Researcher: An arginine on a helix of this MoaD/ThiS family protein from Thermoprotei sits between several glutamates and a hydrophobic patch, and that is where our nanobody is modelled to bind.

The target is: MVVVKVFGYIADIVGWDEKSVDVKGEAELRELLESIVEQEKLVRIIELIGKGQAKILVNGVEASLSTIMQQGDEVAIIPLPSGG

The starting nanobody is: EVQLVESGGGLVQPGGSLRLSCAASGFHVLIAAMAWFRQAPGKEREGVSGILAFDGNTYYADSVKGRFTISSDNAKNTVYLQMNSLRPEDTAVYYCARLPKSTGDFFNPSEADYWGKGTLVTVSS

Computed backbone of the complex, before any changes:
């Protein structure tokens, strides 16, 4: 199981704040997120990351969408203060 | 339904330029691993370039580095291959492909799960 936690306004985008996902094989973070986030909402989150308005952490360390997930991993999608 | 439609091929003189387009449907290119392959007459299909739009990473075969540029327009769900300084050995059918893994080999055609029909590029005087 991988636990995905979503914080702040990002939880409003996706409609939940935590989900657990079973990992089969060598699933990448982007594939795992596609299984629990509607594609349009995932695109919006990726755009926010590109603008420096959100980041993704795996086990407390900033990670790319290409990260290979392992059982017991914790994913956090967090908003960033953009100086506003 | 996943579809990939290439366009922009044609006849061009050596030293010329072409831009290929790959219009995707059924998925968003922003969250996918995308690549261009080519197949010259009598040769095996070979990788040309790859892109991970979600983190901005691009990859190029040694034979095309500095001449070809892969890019995407995520609003149009389209991947491009800008081909400059074309040579006769660039003559091939060019294919757009999607790879299920972004950590795989962008230059191995066995890694792709969907293919376009191809667009012919001929570099000749």
């Amino acid at each position: 199981m991988v636990v995905v936690k979503v914080f702040g306004y990002i939880a409003d985008i996706v409609g939940w704040d935590e989900k657990s996902v079973d990992v089969k094989g060598e699933a990448e973070l982007r594939e795992l997120l596609e299984s629990i986030v509607e594609q349009e909402k995932l695109v919006r989150i990726i755009e926010l990351i590109g603008k420096g308005q959100a980041k993704i952490l795996v086990n407390g360390v900033e990670a790319s969408l290409s990260t290979i997930m392992q059982q017991g991993d914790e994913v956090a999608i967090i908003p960033l203060p953009s100086g506003g | 339904e996943v579809q990939l439609v290439e366009s922009g091929g044609g006849l061009v003189q050596p030293g010329g330029s072409l831009r290929l387009s790959c219009a995707a449907s059924g998925f968003h290119v922003l969250i996918a691993a995308m690549a261009w392959f080519r197949q010259a007459p009598g040769k095996e299909r070979e990788g040309v370039s790859g892109i991970l739009a979600f983190d901005g990473n691009t990859y190029y075969a040694d034979s095309v580095k500095g001449r070809f540029t892969i890019s995407s327009d995520n609003a149009k769900n389209t991947v491009y291959l800008q081909m400059n300084s074309l040579r006769p050995e660039d003559t091939a059918v060019y294919y757009c492909a999607r790879l299920p893994k972004s950590t795989g080999d962008f230059f191995n055609p066995s890694e792709a799960d969907y293919w376009g029909k191809g667009t012919l590029v001929t570099v000749s005087s």

How do they meet?

Modeller: All structures and effects here are computed by a prediction model, so real binding may differ. Numbering runs sequentially along each chain, without an antibody scheme. The arginine, target R30, hydrogen-bonds to the backbone of binder I31 and P100. In CDR1, H28, L30 and I31 cover the target's helical face around Q39, V43 and I46. CDR2 supplies F54, and CDR3 residues K101 to T103 meet target E28, E31 and S66.

Researcher: Call the best design so far the parent. What happens with A33D and F54Q?

Modeller: The predicted effect is strongly negative. In the parent, F54 rests against target R30, I46 and L65, while A33 grazes R30. The candidate has no reliable pose. Losing the ring may matter, but the two mutations cannot be separated here.

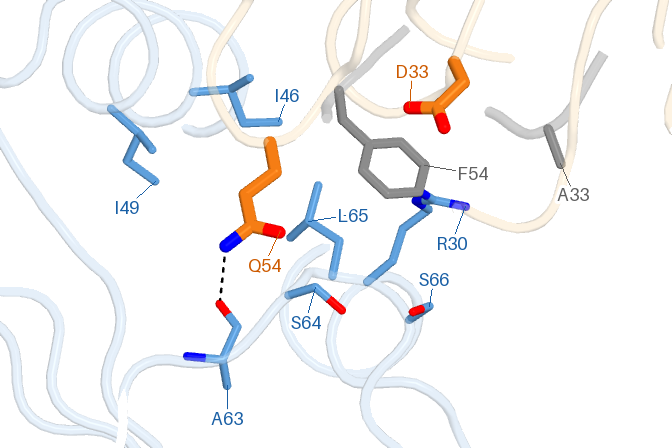
Binder A33D and F54Q near target R30, I46 and L65, with old side chains gray, new ones orange and target residues blue. Throughout, dashed lines are the polar contacts of just the one model drawn; a bond that most other predictions lack is treated as absent in the text.

Researcher: And H28Y with S102G?

Modeller: That pair has a negative predicted effect. Binder Y28 keeps the histidine's contacts with target Q39 and V43 and adds E40, but loses the backbone hydrogen bond to Q39. G102 keeps its backbone bond to target E28 but lacks serine's side-chain bonds to E28 and S66. Either loss could be responsible.

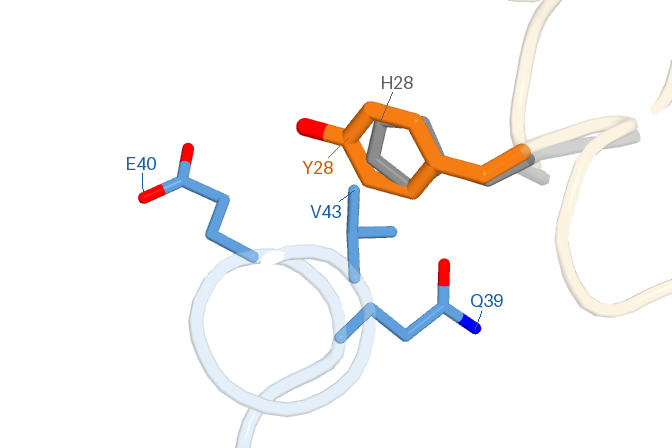
Binder H28Y beside target Q39, E40 and V43.

Researcher: What about F54L alone?

Modeller: Its predicted effect is strongly negative, and the nanobody can no longer be placed with confidence. Hydrophobicity alone seems insufficient against target R30, I46 and L65; leucine probably lacks the ring's reach and flat face.

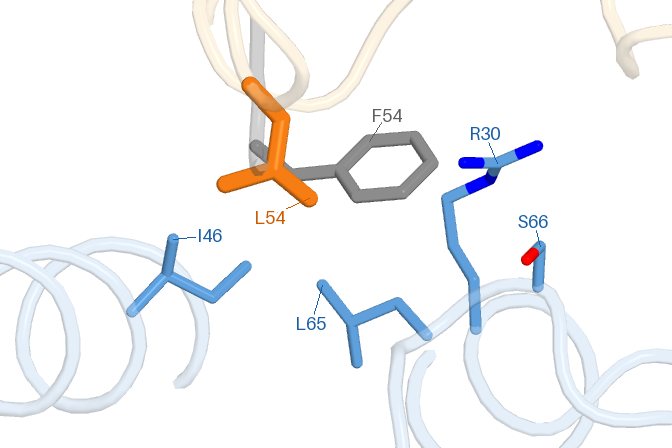
Binder F54L beside target R30, I46 and L65.

Researcher: How does S102Y fare?

Modeller: The prediction is a large negative effect. Tyrosine trades serine's side-chain hydrogen bonds for packing against target R30, L65 and S66. Meanwhile, binder I31 loses its backbone bond to target R30 and its contact with L42, and binder L30 leaves target V43. The bulky ring may lever CDR1 out of position.

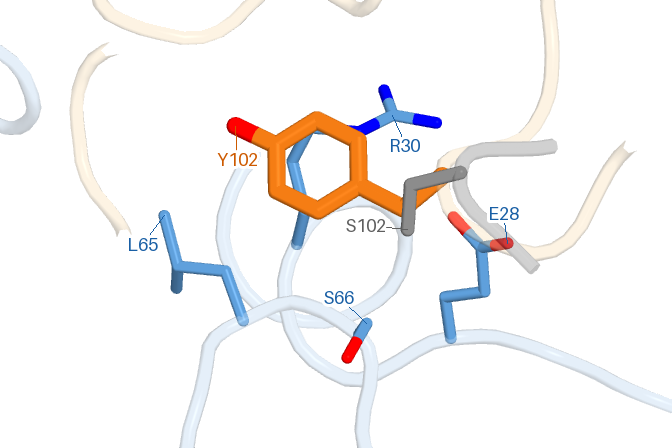
Binder S102Y among target E28, R30, L65 and S66.

Researcher: And L30N, in CDR1?

Modeller: Strongly negative in the prediction. Leucine lies against target V43 and I46, whereas the asparagine candidate finds no dependable pose. A polar amide is presumably a poor partner for those hydrocarbon side chains.

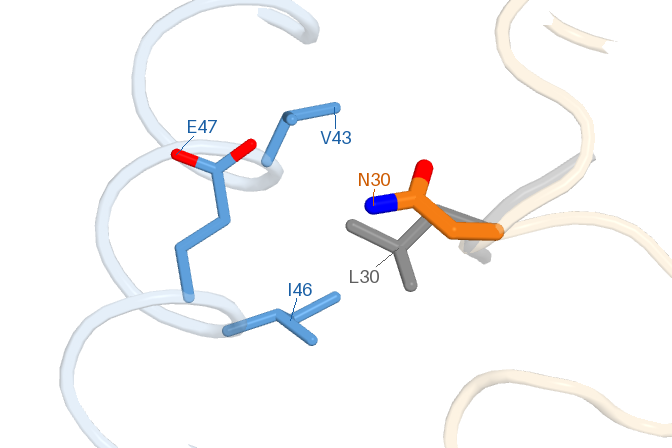
Binder L30N near target V43, I46 and E47.

Researcher: What does D55F do in CDR2?

Modeller: It has a large negative predicted effect. Aspartate only brushes target S64 and S66, yet with phenylalanine the pose becomes uncertain. Such light contacts do not explain the result.

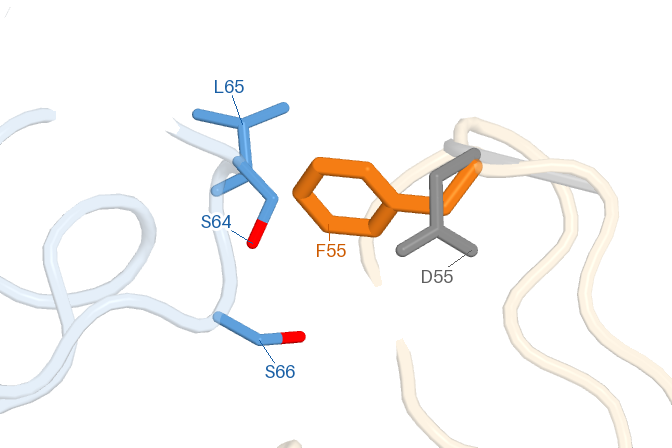
Binder D55F laid onto the parent's pose, near target S64, L65 and S66.

Researcher: Suppose F27M comes with P100N.

Modeller: The predicted effect is negative. Binder position 27 loses its faint contact with target Q39. N100 only skims target R30 and E31, without proline's backbone bond to R30. Elsewhere, binder F54 leaves target I46, and new contacts from binder H28 to target E40 and binder T103 to target S66 apparently fail to compensate. Neither mutation can be blamed alone.

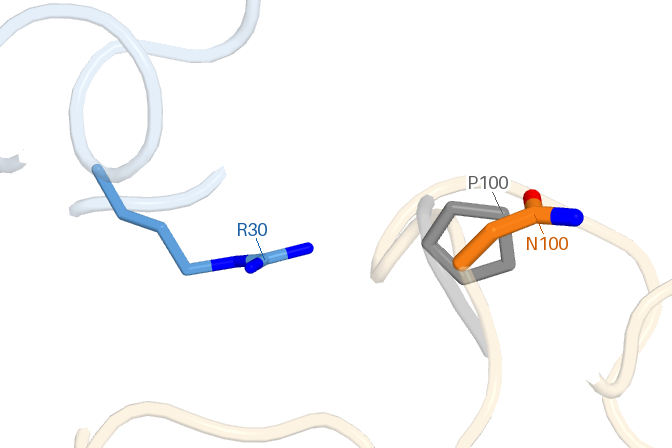
Binder P100N beside target R30.

Researcher: What about A32H?

Modeller: The predicted effect is positive, and this candidate becomes the parent. Alanine in CDR1 hardly reaches target R30, while histidine hydrogen-bonds to target E34. Giving that carboxylate a partner plausibly explains the gain, although binder I31 also shifts from target Q39 and I46 to V43.

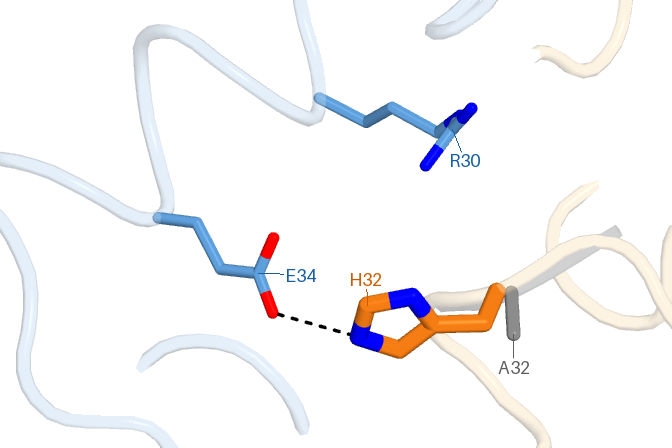
Binder A32H beside target R30 and E34.

Researcher: And L30Y together with T103Y?

Modeller: A strongly negative effect is predicted, with no trustworthy pose. The pair replaces both the leucine on target V43 and I46 and the threonine that bonds to target E28 through backbone and side chain. Either ring might be too bulky.

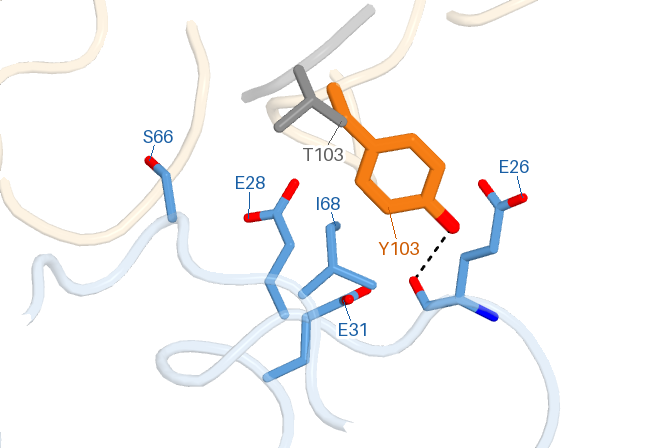
Binder T103Y near target E26, E28, S66 and I68.

Researcher: How about K101D with T103V?

Modeller: Their predicted effect is strongly negative. Binder K101 forms a salt bridge with target E31 and a hydrogen bond to the backbone of E26; aspartate instead brings a negative charge near target E28. V103 loses both of threonine's bonds to E28. Repulsion and lost hydrogen bonds could each count on this acidic surface.

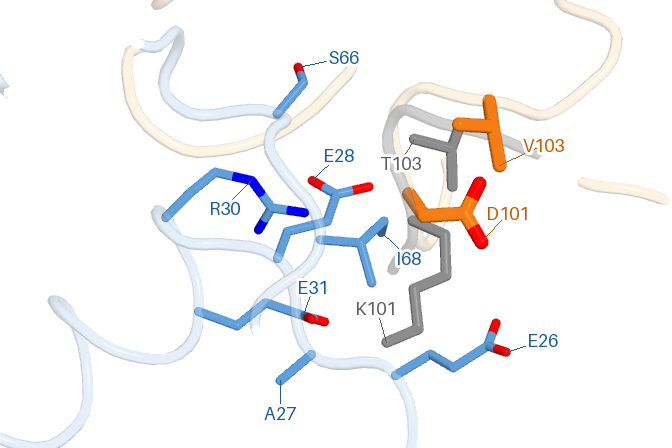
Binder K101D and T103V near target E26, E28 and E31.

Researcher: What do L99R and P100E do?

Modeller: Together they have a positive predicted effect, and both pass into the parent. Binder position 99 has no steady target contact before or after, and E100 keeps proline's backbone bond to target R30. Binder K101 gains packing against target E28, while T103 loses its side-chain bond there. These contacts leave the gain unexplained.

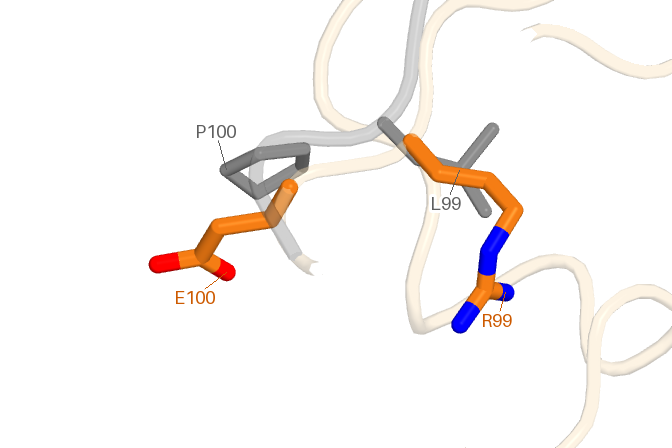
Binder L99R and P100E, with no target residue close enough to be drawn.

Researcher: And L52Y with F54V?

Modeller: The predicted effect is large and negative. In the parent, L52 grazes target S66 and F54 lies against target R30 and L65; the candidate has no convincing pose. That fits the earlier replacements of F54, though the tyrosine may contribute.

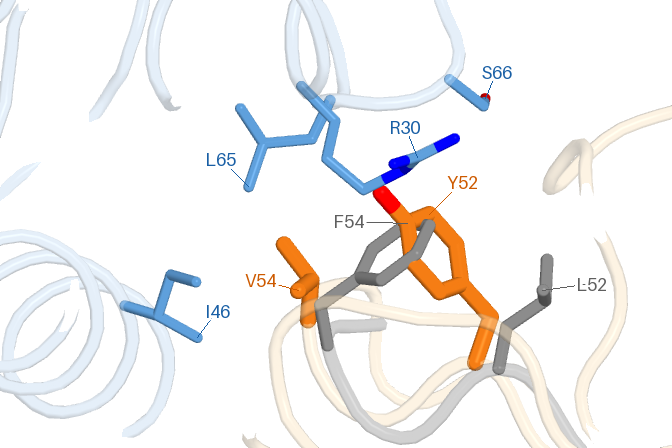
Binder L52Y and F54V near target R30, I46, L65 and S66.

Researcher: What happens with S102L?

Modeller: The effect is predicted to be positive, so leucine is carried forward. It gives up serine's side-chain hydrogen bonds, keeps the backbone bond to target E28, and nestles against E28, R30, L65 and S66. Binder I31 regains its backbone bond to target R30 and its contacts with Q39 and I46. In exchange, binder I31 and H32 let go of target E34, and F54 leaves target R30. Leucine seems to fill the space that tyrosine reaches in an earlier parent, but without unseating CDR1.

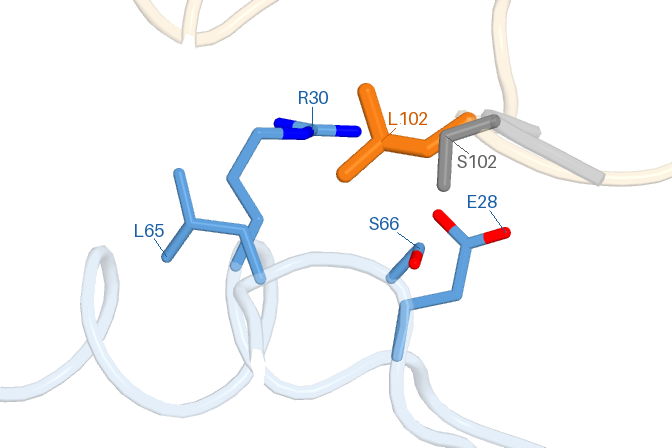
Binder S102L among target E28, R30, L65 and S66.

Researcher: And L30R?

Modeller: Here the predicted effect is strongly negative. The binder's new arginine touches target I46 just as leucine does, and binder K101 even gains a bond to the backbone of target E26. The contacts reveal no cause, though placing a charge against a hydrophobic patch may be costly.

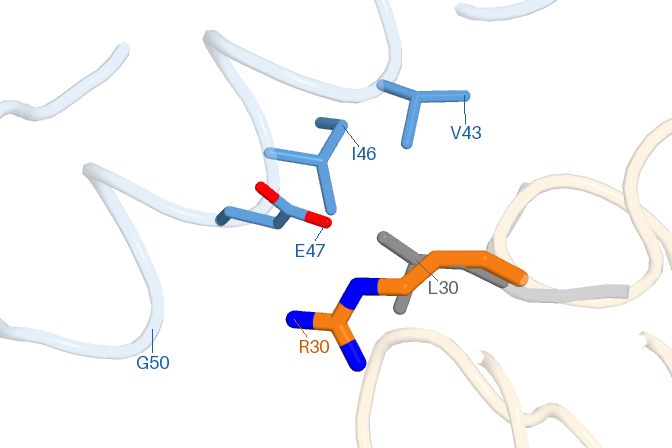
Binder L30R near target V43, I46 and E47.

Researcher: How does I31V compare?

Modeller: It comes out negative in the prediction. Isoleucine spans target Q39, L42, V43, I46 and L65. Valine, one carbon smaller, retains I46, L65 and the backbone bond to target R30, but appears too short to cover the rest.

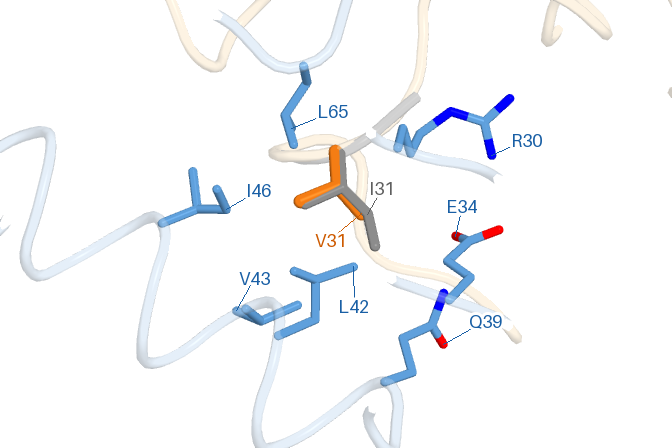
Binder I31V among target R30, Q39, L42, V43, I46 and L65.

Researcher: What about F54M?

Modeller: A negative effect is predicted. Methionine keeps the ring's contact with target L65, but binder I31 loses both L65 and its backbone bond to target R30, and T103 loses its side-chain bond to target E28. Binder H32 and K101 regain bonds to target E34 and E26, respectively. A flexible chain may support the neighbouring contacts less well than a rigid ring.

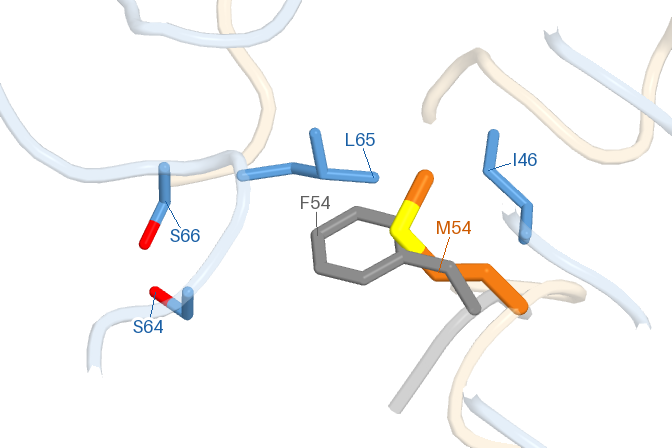
Binder F54M near target I46, S64, L65 and S66.

Researcher: And L102P?

Modeller: The predicted effect is strongly negative, and no reliable pose remains. Proline lacks an amide hydrogen and restricts the backbone, so it may disrupt the bond to target E28 as well as removing leucine's packing against R30, L65 and S66.

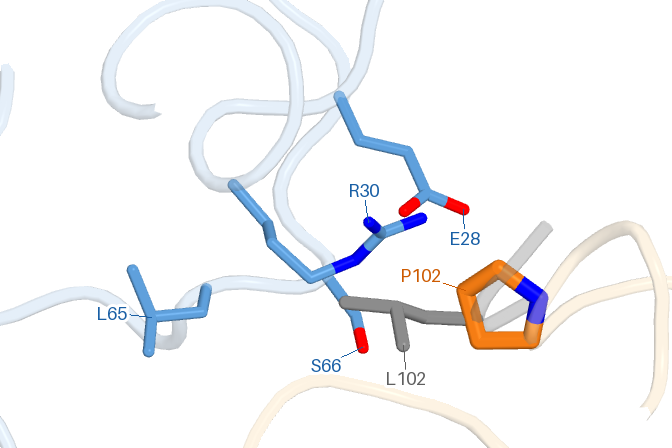
Binder L102P near target E28, R30, L65 and S66.

Researcher: What does L102I do?

Modeller: Its predicted effect is negative. Isoleucine touches the same target residues as leucine and keeps the backbone bond to E28, but binder I31 loses its bond to target R30. Branching closer to the backbone may alter the fit around that arginine.

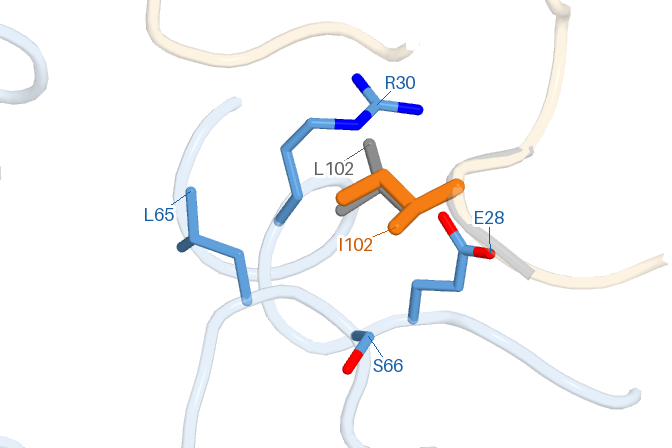
Binder L102I among target E28, R30, L65 and S66.

Researcher: Which design comes out best overall?

Modeller: The candidate carrying A32H, L99R, P100E and S102L. Relative to the start, their combined predicted effect is strongly positive, and the interface is modelled with confidence.

Its sequence is: EVQLVESGGGLVQPGGSLRLSCAASGFHVLIHAMAWFRQAPGKEREGVSGILAFDGNTYYADSVKGRFTISSDNAKNTVYLQMNSLRPEDTAVYYCARREKLTGDFFNPSEADYWGKGTLVTVSS

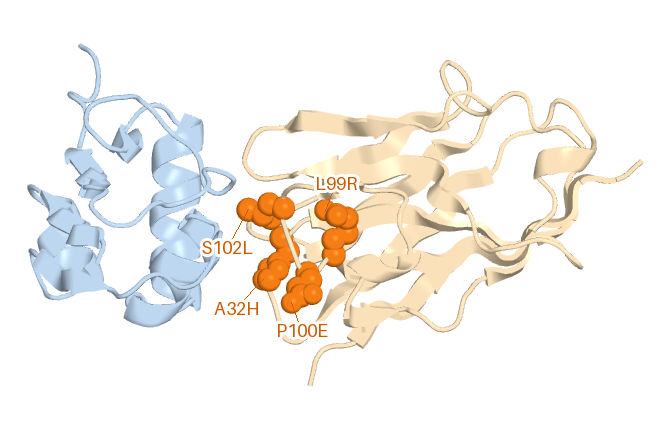
The whole final complex, with the target pale blue, the binder pale orange and side chains that differ from the start as orange spheres.

Researcher: So what does this target want from a binder?

Modeller: The predictions favor closely fitted hydrophobic side chains around a set of backbone hydrogen bonds. Binder L30 covers target I46, I31 spans the patch from Q39 to I46 plus L65, and F54 sets its ring against L65. At binder position 102, leucine is favored for packing against target E28, R30, L65 and S66. The backbones of binder I31 and E100 hold target R30, while those of L102 and T103 hold target E28.

On the acidic side, the predictions favor keeping binder K101 for target E31 and the T103 hydroxyl for target E28, though neither is changed alone. They also favor binder H32, which ends up against target R30, and R99 with E100 as a pair.

They disfavor polar or charged residues at binder position 30, a shorter chain at 31, the tested substitutes for F54, phenylalanine at 55, and tyrosine, proline or isoleucine at 102. A negative charge at 101, facing the target's glutamates, is probably also best avoided.